Side-chain changes in a minibinder against a DUF982 protein

The surface covered by the binder consisted of two helical stretches and the loop between them, where charged side chains lay beside a small hydrophobic patch. It belonged to a DUF982 domain-containing protein from Pseudomonadota, and the sequence used may represent one domain of that protein.

Target sequence: MQTAWFSKPVVVSVGVAGGIRNLSNTQQAIELLTTHWRDAGSLKHQSALRACRRAMSGDLPPEIAREAFVEAAREAHILVEQVQPDRE

Starting minibinder, 89 residues: SGYSERILKAILAYLRKRIKKLLKKGDIKKAEQAGRNLKEVAKDVITPENKKLFVAFLAEQIKEAEKAGGKKFKDLIKRLKALRKKVAQ

Structure prediction before any mutation:
């Protein structure tokens, strides 16, 4: 399986120290989902893993996997919400 | 709770366009592969609302496949009908 690249990174805050990570592809997302994930085994966690793996197999567009990961990250309270660009 | 309604709608919109294109091309092999992908998607269709959306989507694809060539796409149609029954239960 090959990693699938997002057109836009997902920004997360990892660990108690709050280190910022930019995740640009499904391989990076899977690494985080399988390593020290806070509510491991939740349905959104499992669906994000499944969507990322399907995107690596070419069975889903990477952006759908990205959206599923964003939902899992939001549930786990690690998502750094991206504000809409300033109109300036 | 599996896919959210928003994520499922995005998956179905993508698959609707892809299956329509494959049916128009008469690409039986890739259309059957898309049918197998739908079986995998169904594993994360959990809520009653999402099941209703997925059943309606499957009914739509069955009609499109029959219109495009029911004999040509008979295995796909059989697969979609079986999946629709399973999800509707």
């Amino acid at each position: 399986m090959q990693t699938a690249w997002f057109s836009k990174p997902v920004v997360v805050s990892v660990g108690v120290a709050g280190g910022i990570r930019n995740l640009s592809n499904t391989q990076q997302a899977i690494e985080l989902l399988t390593t020290h994930w806070r509510d491991a085994g939740s349905l959104k966690h499992q669906s994000a893993l499944r969507a990322c793996r399907r995107a690596m197999s070419g069975d889903l567009p990477p952006e759908i996997a990205r959206e599923a990961f964003v939902e899992a990250a939001r549930e786990a309270h690690i998502l750094v919400e991206q504000v809409q660009p300033d109109r300036e | 709770s599996g896919y959210s309604e928003r994520i499922l709608k995005a998956i179905l919109a993508y698959l609707r366009k892809r299956i329509k294109k494959l049916l128009k091309k008469g690409d039986i092999k890739k259309a059957e592969q898309a049918g197998r992908n739908l079986k995998e998607v169904a594993k994360d269709v959990i809520t009653p609302e999402n099941k209703k959306l997925f059943v309606a989507f499957l009914a739509e694809q069955i009609k499109e496949a029959e219109k495009a060539g029911g004999k040509k796409f008979k295995d796909l149609i059989k697969r979609l009908k079986a999946l629709r029954k399973k999800v509707a239960q």

Each mutant was made from, and compared with, the reference, meaning the best design up to that point. All structures and effects were computed, and none was checked by experiment.

The first mutant combined Y3V and K43D. Binder Y3, in the N-terminal loop, had rested on target S47, while K43 in binder helix 2 had grazed target R50. The pair scored below the reference. No reliable bound arrangement emerged, so new contacts could not be assigned.

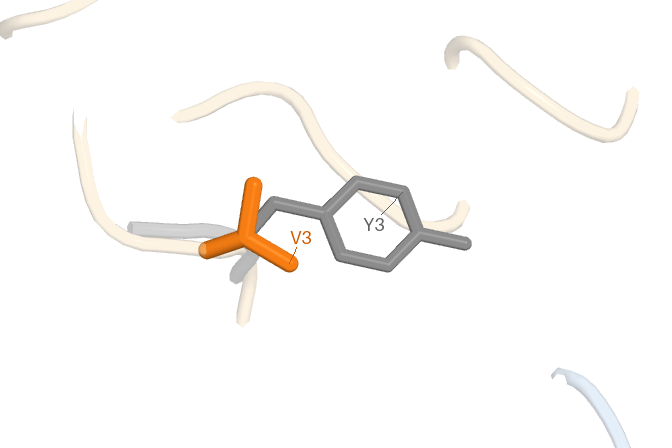
Y3V, with the old binder overlaid on the new pose and no target residue near enough to draw; close-ups show old side chains in gray, new ones in orange and target residues in blue. These views use one predicted model apiece and draw its polar contacts as dashes; the text follows the consensus of the predictions, so the two can differ.

S4V and R6P replaced a loop serine hydrogen-bonded to target E71 and a helix 1 arginine salt-bridged to target E67 and E71. Predicted binding was greatly reduced, and the binder's placement became uncertain. Neither new side chain could supply those polar interactions, and proline may also have disturbed the helix.

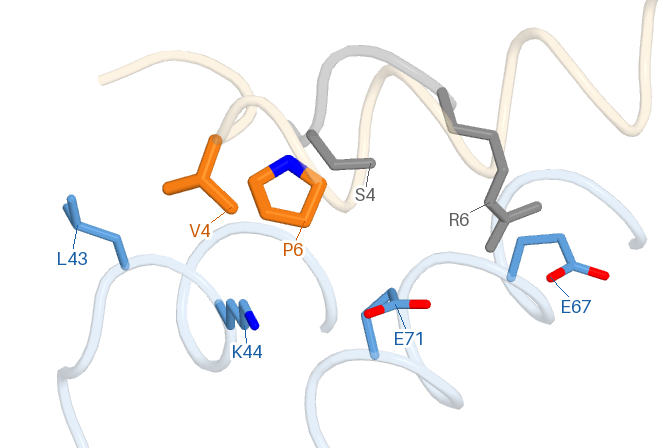
S4V and R6P with target L43, K44, E67 and E71.

G2Q and Y3F both fell in the N-terminal loop, where G2 had brushed target L43, K44 and S47, and Y3 had lain against S47. The result was a large predicted loss, without a dependable pose. The loop may have needed glycine's flexibility or the tyrosine hydroxyl.

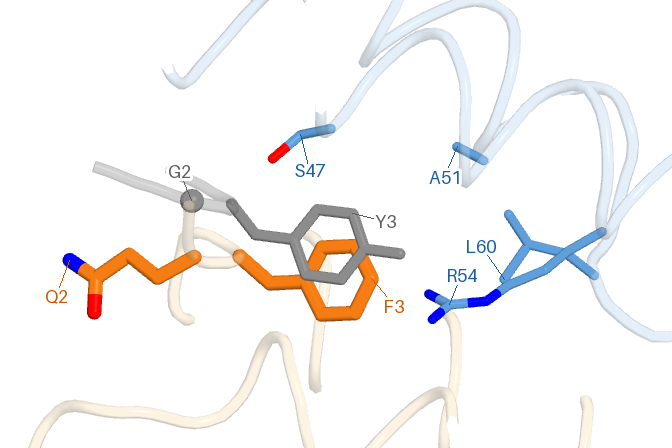
G2Q and Y3F with target S47, A51, R54 and L60.

Y14Q exchanged a helix 1 ring that sat on target P61, and D44E lengthened a helix 2 acid paired with target R50. Together they were computed to be strongly unfavorable, leaving the complex ill defined. Charge was conserved, so lost ring packing or the acid's extra length offered likelier explanations.

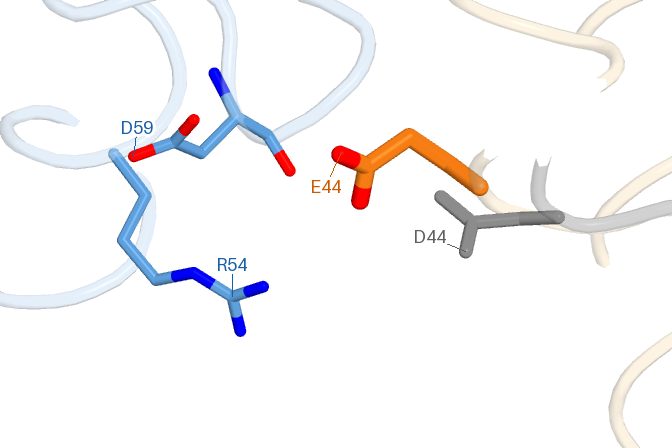
D44E with target R54 and D59, the old binder overlaid on the new pose.

S1V and N37G altered marginal contacts, those of binder S1 with target L43 and binder N37 with target D59. This mutant scored far below the reference and could not be placed reliably. Such light contacts hardly explained the loss, although glycine may have destabilized helix 2.

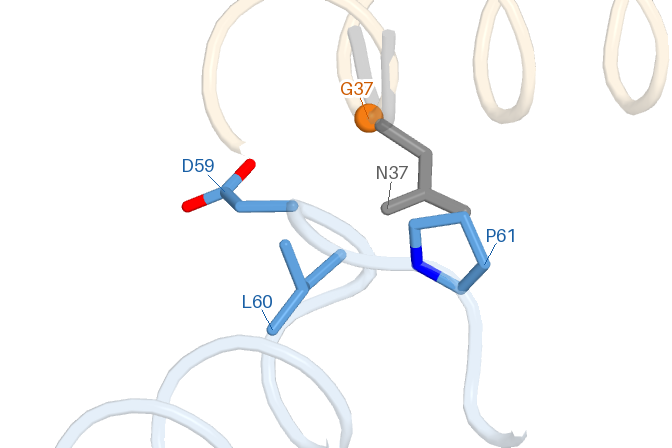
N37G with target D59, L60 and P61, the old binder overlaid on the new pose.

S4Y and D44L put larger side chains where the binder had hydrogen-bonded to target E71 and formed a salt bridge with target R50. They were predicted to be very harmful. No trustworthy pose resulted, but crowding or lost polar pairing was plausible at either site.

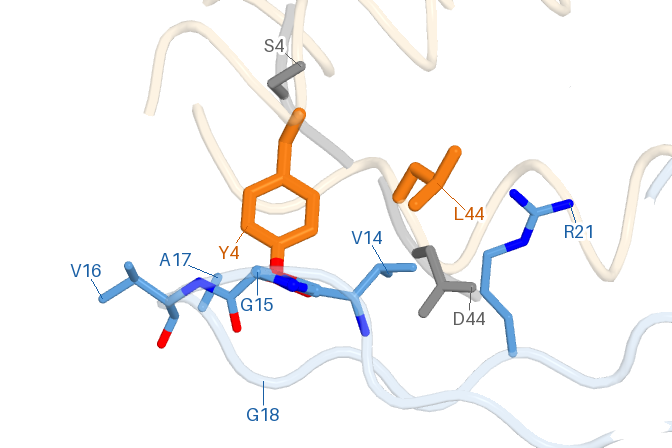
S4Y and D44L with target V14 to G18 and R21, the old binder overlaid on the new pose.

K43D and D44Q changed the helix 2 neighbors that had, respectively, skimmed and ion-paired with target R50. A large predicted loss followed, with the binding mode unresolved. An acid at position 43 apparently could not stand in for the one at 44.

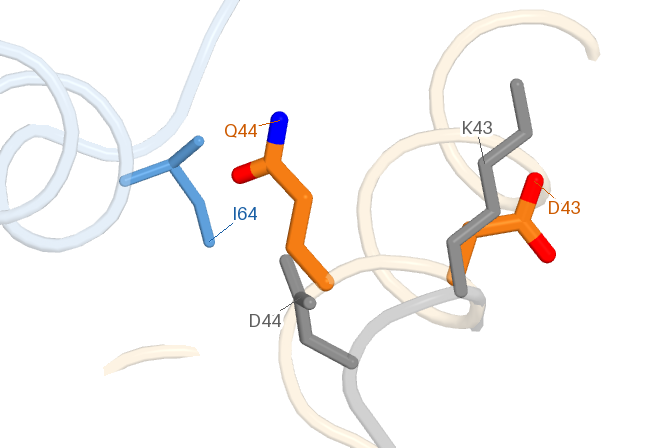
K43D and D44Q with target I64, the old binder overlaid on the new pose.

Y14L and N37H faced the target loop, where the tyrosine had covered P61 and the asparagine had just reached D59. Predicted binding fell sharply, and no pose was convincing. Leucine may have been a poor substitute for a flat ring against proline, though the histidine could also have contributed.

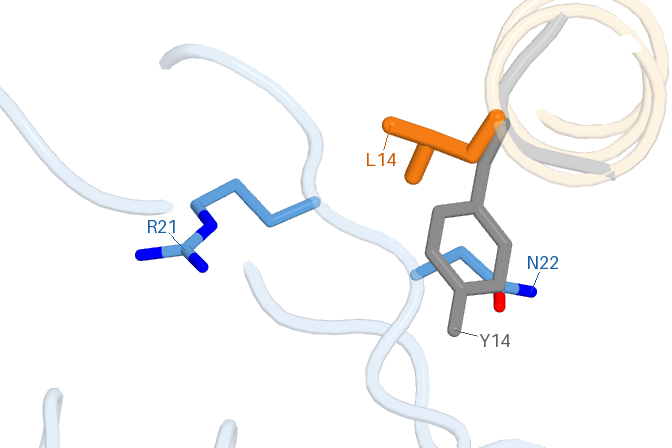
Y14L with target R21 and N22, the old binder overlaid on the new pose.

N37D made that light contact with target D59 acidic, while D75K reversed a helix 4 charge that had no consistent target partner. The combination was computed to be unfavorable. With the binder's position in doubt, the contacts offered no explanation, and the starting design remained the reference.

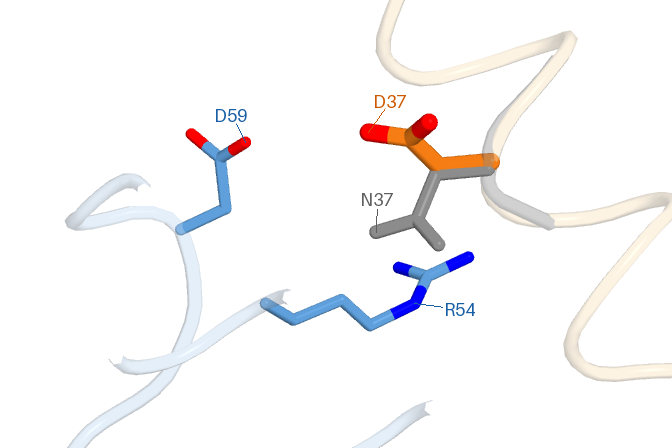
N37D with target R54 and D59, the old binder overlaid on the new pose.

L15D replaced a helix 1 leucine lacking any persistent target contact, and V41T a helix 2 valine at the edge of target R54. Predicted binding was greatly improved, and both changes entered the reference. Binder T41 hydrogen-bonded to R54, whereas D15 still had no regular partner. Threonine adds a hydroxyl to a valine-like shape, which probably suited the arginine, but the two changes were not tested separately.

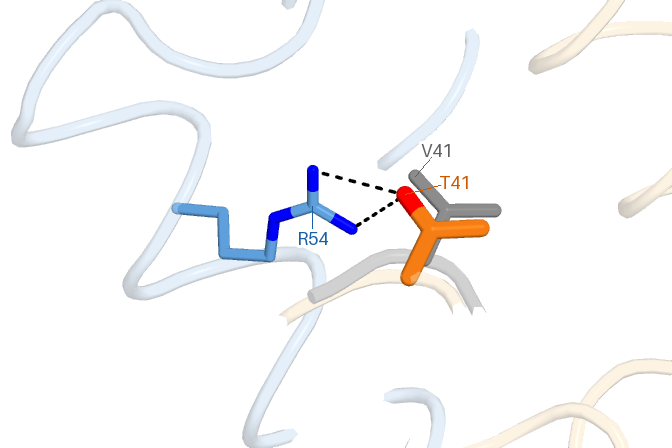
V41T with target R54.

S4G and Y14N shortened the side chains that had bonded to target E71 and leaned on target P61. The mutant scored far below the new reference. Binder G4 lost hold of the target, while N14 hydrogen-bonded to the target D59 backbone and met L60 and P61. Elsewhere, binder D15 formed a salt bridge with target R54, and binder R18 and I46 settled against target D59 and L43, respectively. These additions seemingly could not repay the loss of the serine bond, the ring, or both.

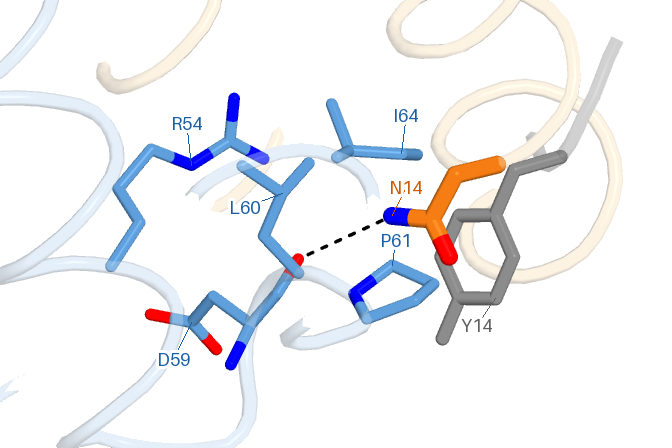
Y14N with target R54, D59, L60, P61 and I64.

N37D was next paired with D44S. In the reference, binder N37 lay against and hydrogen-bonded to target D59, and D44 did likewise with target S47 while salt-bridging R50. The pair was predicted to be helpful and was kept. Binder S44 hydrogen-bonded to S47 and R50, the G2 backbone bonded to target K44, and Y14 spread onto target D59 and L60. Binder D37 sat near the like charge of D59, hardly an obvious benefit. Since N37D had earlier accompanied a loss, the compact serine was the likelier contributor, although the backgrounds differed.

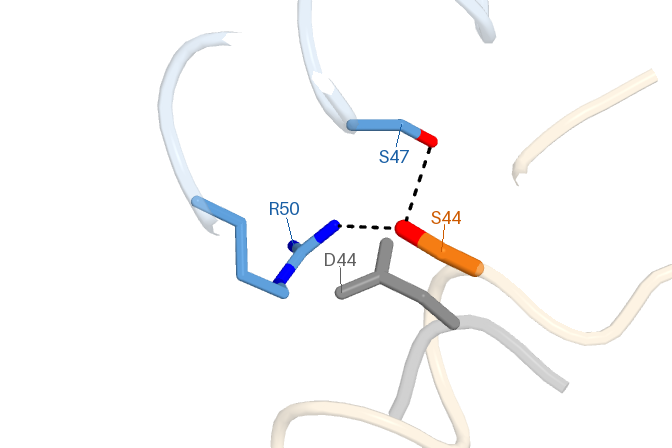
D44S with target S47 and R50.

Y14L and K43E replaced the ring spanning target D59, L60 and P61 and the lysine now lying along target R50. They produced a large predicted loss and no credible pose. Leucine presumably covered the target loop less well, and glutamate's charge, though complementary to arginine, did not rescue the pair.

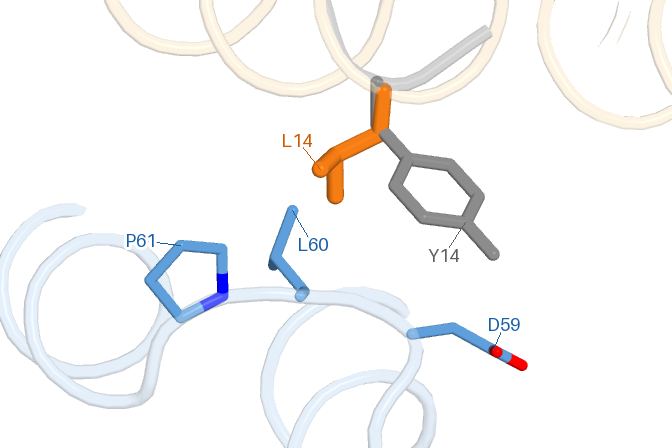
Y14L with target D59, L60 and P61, the old binder overlaid on the new pose.

K39E and K43L removed two helix 2 lysines, the first without a stable target contact and the second resting on target R50. The effect was computed to be strongly unfavorable. Neither new residue engaged the target consistently. Binder E40 came against R50, but binder G2, S4 and I46 lost their respective interactions with target K44, E71 and L43, suggesting that the binder had shifted.

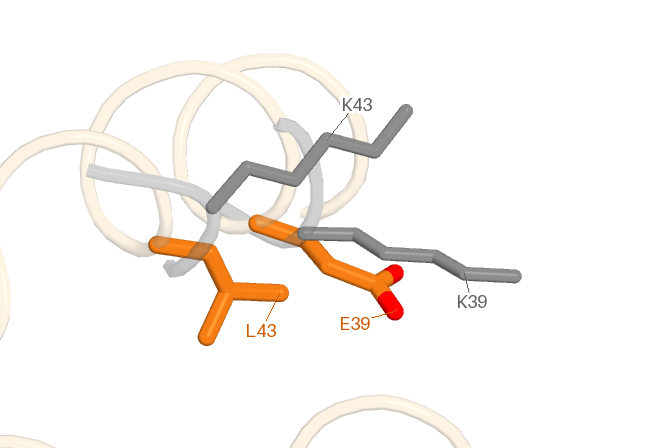
K39E and K43L, with the old binder overlaid on the new pose and no target residue near enough to draw.

S4N and A10V enlarged the serine bonded to target E71 and a helix 1 alanine seated on target I64. Predicted binding was much reduced. Binder N4 only grazed E71, while V10 touched target P61 and I64. Binder I7 traded E71 for I64, and I11 lost I64. Added bulk at either site may have displaced helix 1.

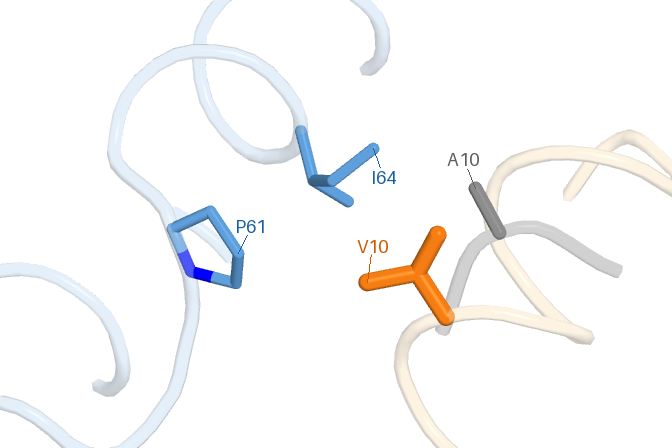
A10V with target P61 and I64.

K39E, at a position free of lasting target contact, returned with I46D, in a binder loop adjoining target L43. This mutant scored above the reference and replaced it. Binder E39 remained unengaged, D46 stayed against L43, and S1 gained a backbone-to-backbone hydrogen bond with target K44. The added negative charge may have suited the basic target helix, but the local contacts did not explain the gain.

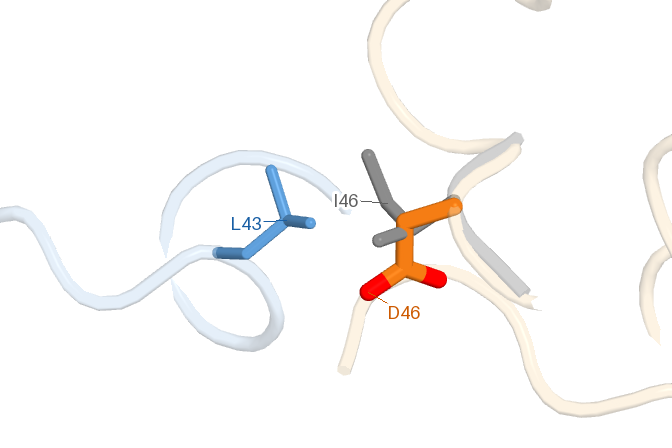
I46D with target L43.

A10I and K43Q changed the residues lying against target I64 and R50, respectively. The predicted loss was large. Both contacts persisted, and binder Q43 added a hydrogen bond to R50, but binder E40 lost its salt bridge to that arginine. Binder I7 and I11 also parted from target E71 and I64, as they had with A10V, suggesting that a branched residue at position 10 wedged its neighbors away.

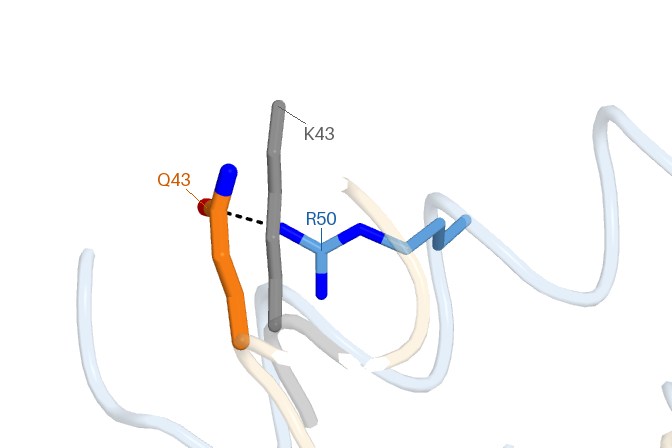
K43Q with target R50.

The best design carried L15D, N37D, K39E, V41T, D44S and I46D. It scored far above the start, and its interface was predicted with confidence.

Final sequence: SGYSERILKAILAYDRKRIKKLLKKGDIKKAEQAGRDLEETAKSVDTPENKKLFVAFLAEQIKEAEKAGGKKFKDLIKRLKALRKKVAQ

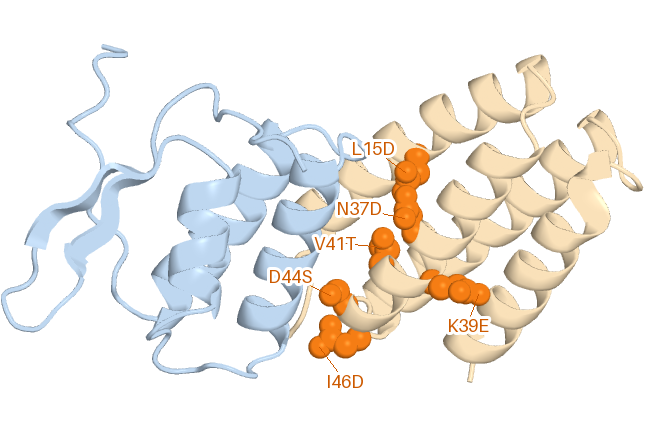
The final complex, with the target in pale blue, the binder in pale orange and side chains differing from the start as orange spheres.

The predictions favored a binder whose helix 1 laid I7, a small A10, I11 and an aromatic Y14 across target L60, P61, I64 and A68, with binder S4 and R6 supplying polar partners for the nearby target glutamates. Against the target's basic helix, they favored short hydroxyl side chains and acids: binder T41 was introduced as a partner for target R54, which D15 salt-bridged in the final model, while binder S44 bonded to target S47 and R50, and E40 paired with R50. Lysine was nevertheless preferred at binder position 43. Because changes came in pairs, these preferences remained inferences, but the predictions argued against replacing binder S4, Y14 or K43, enlarging A10, putting proline at position 6, or placing a bulkier residue than aspartate at position 44.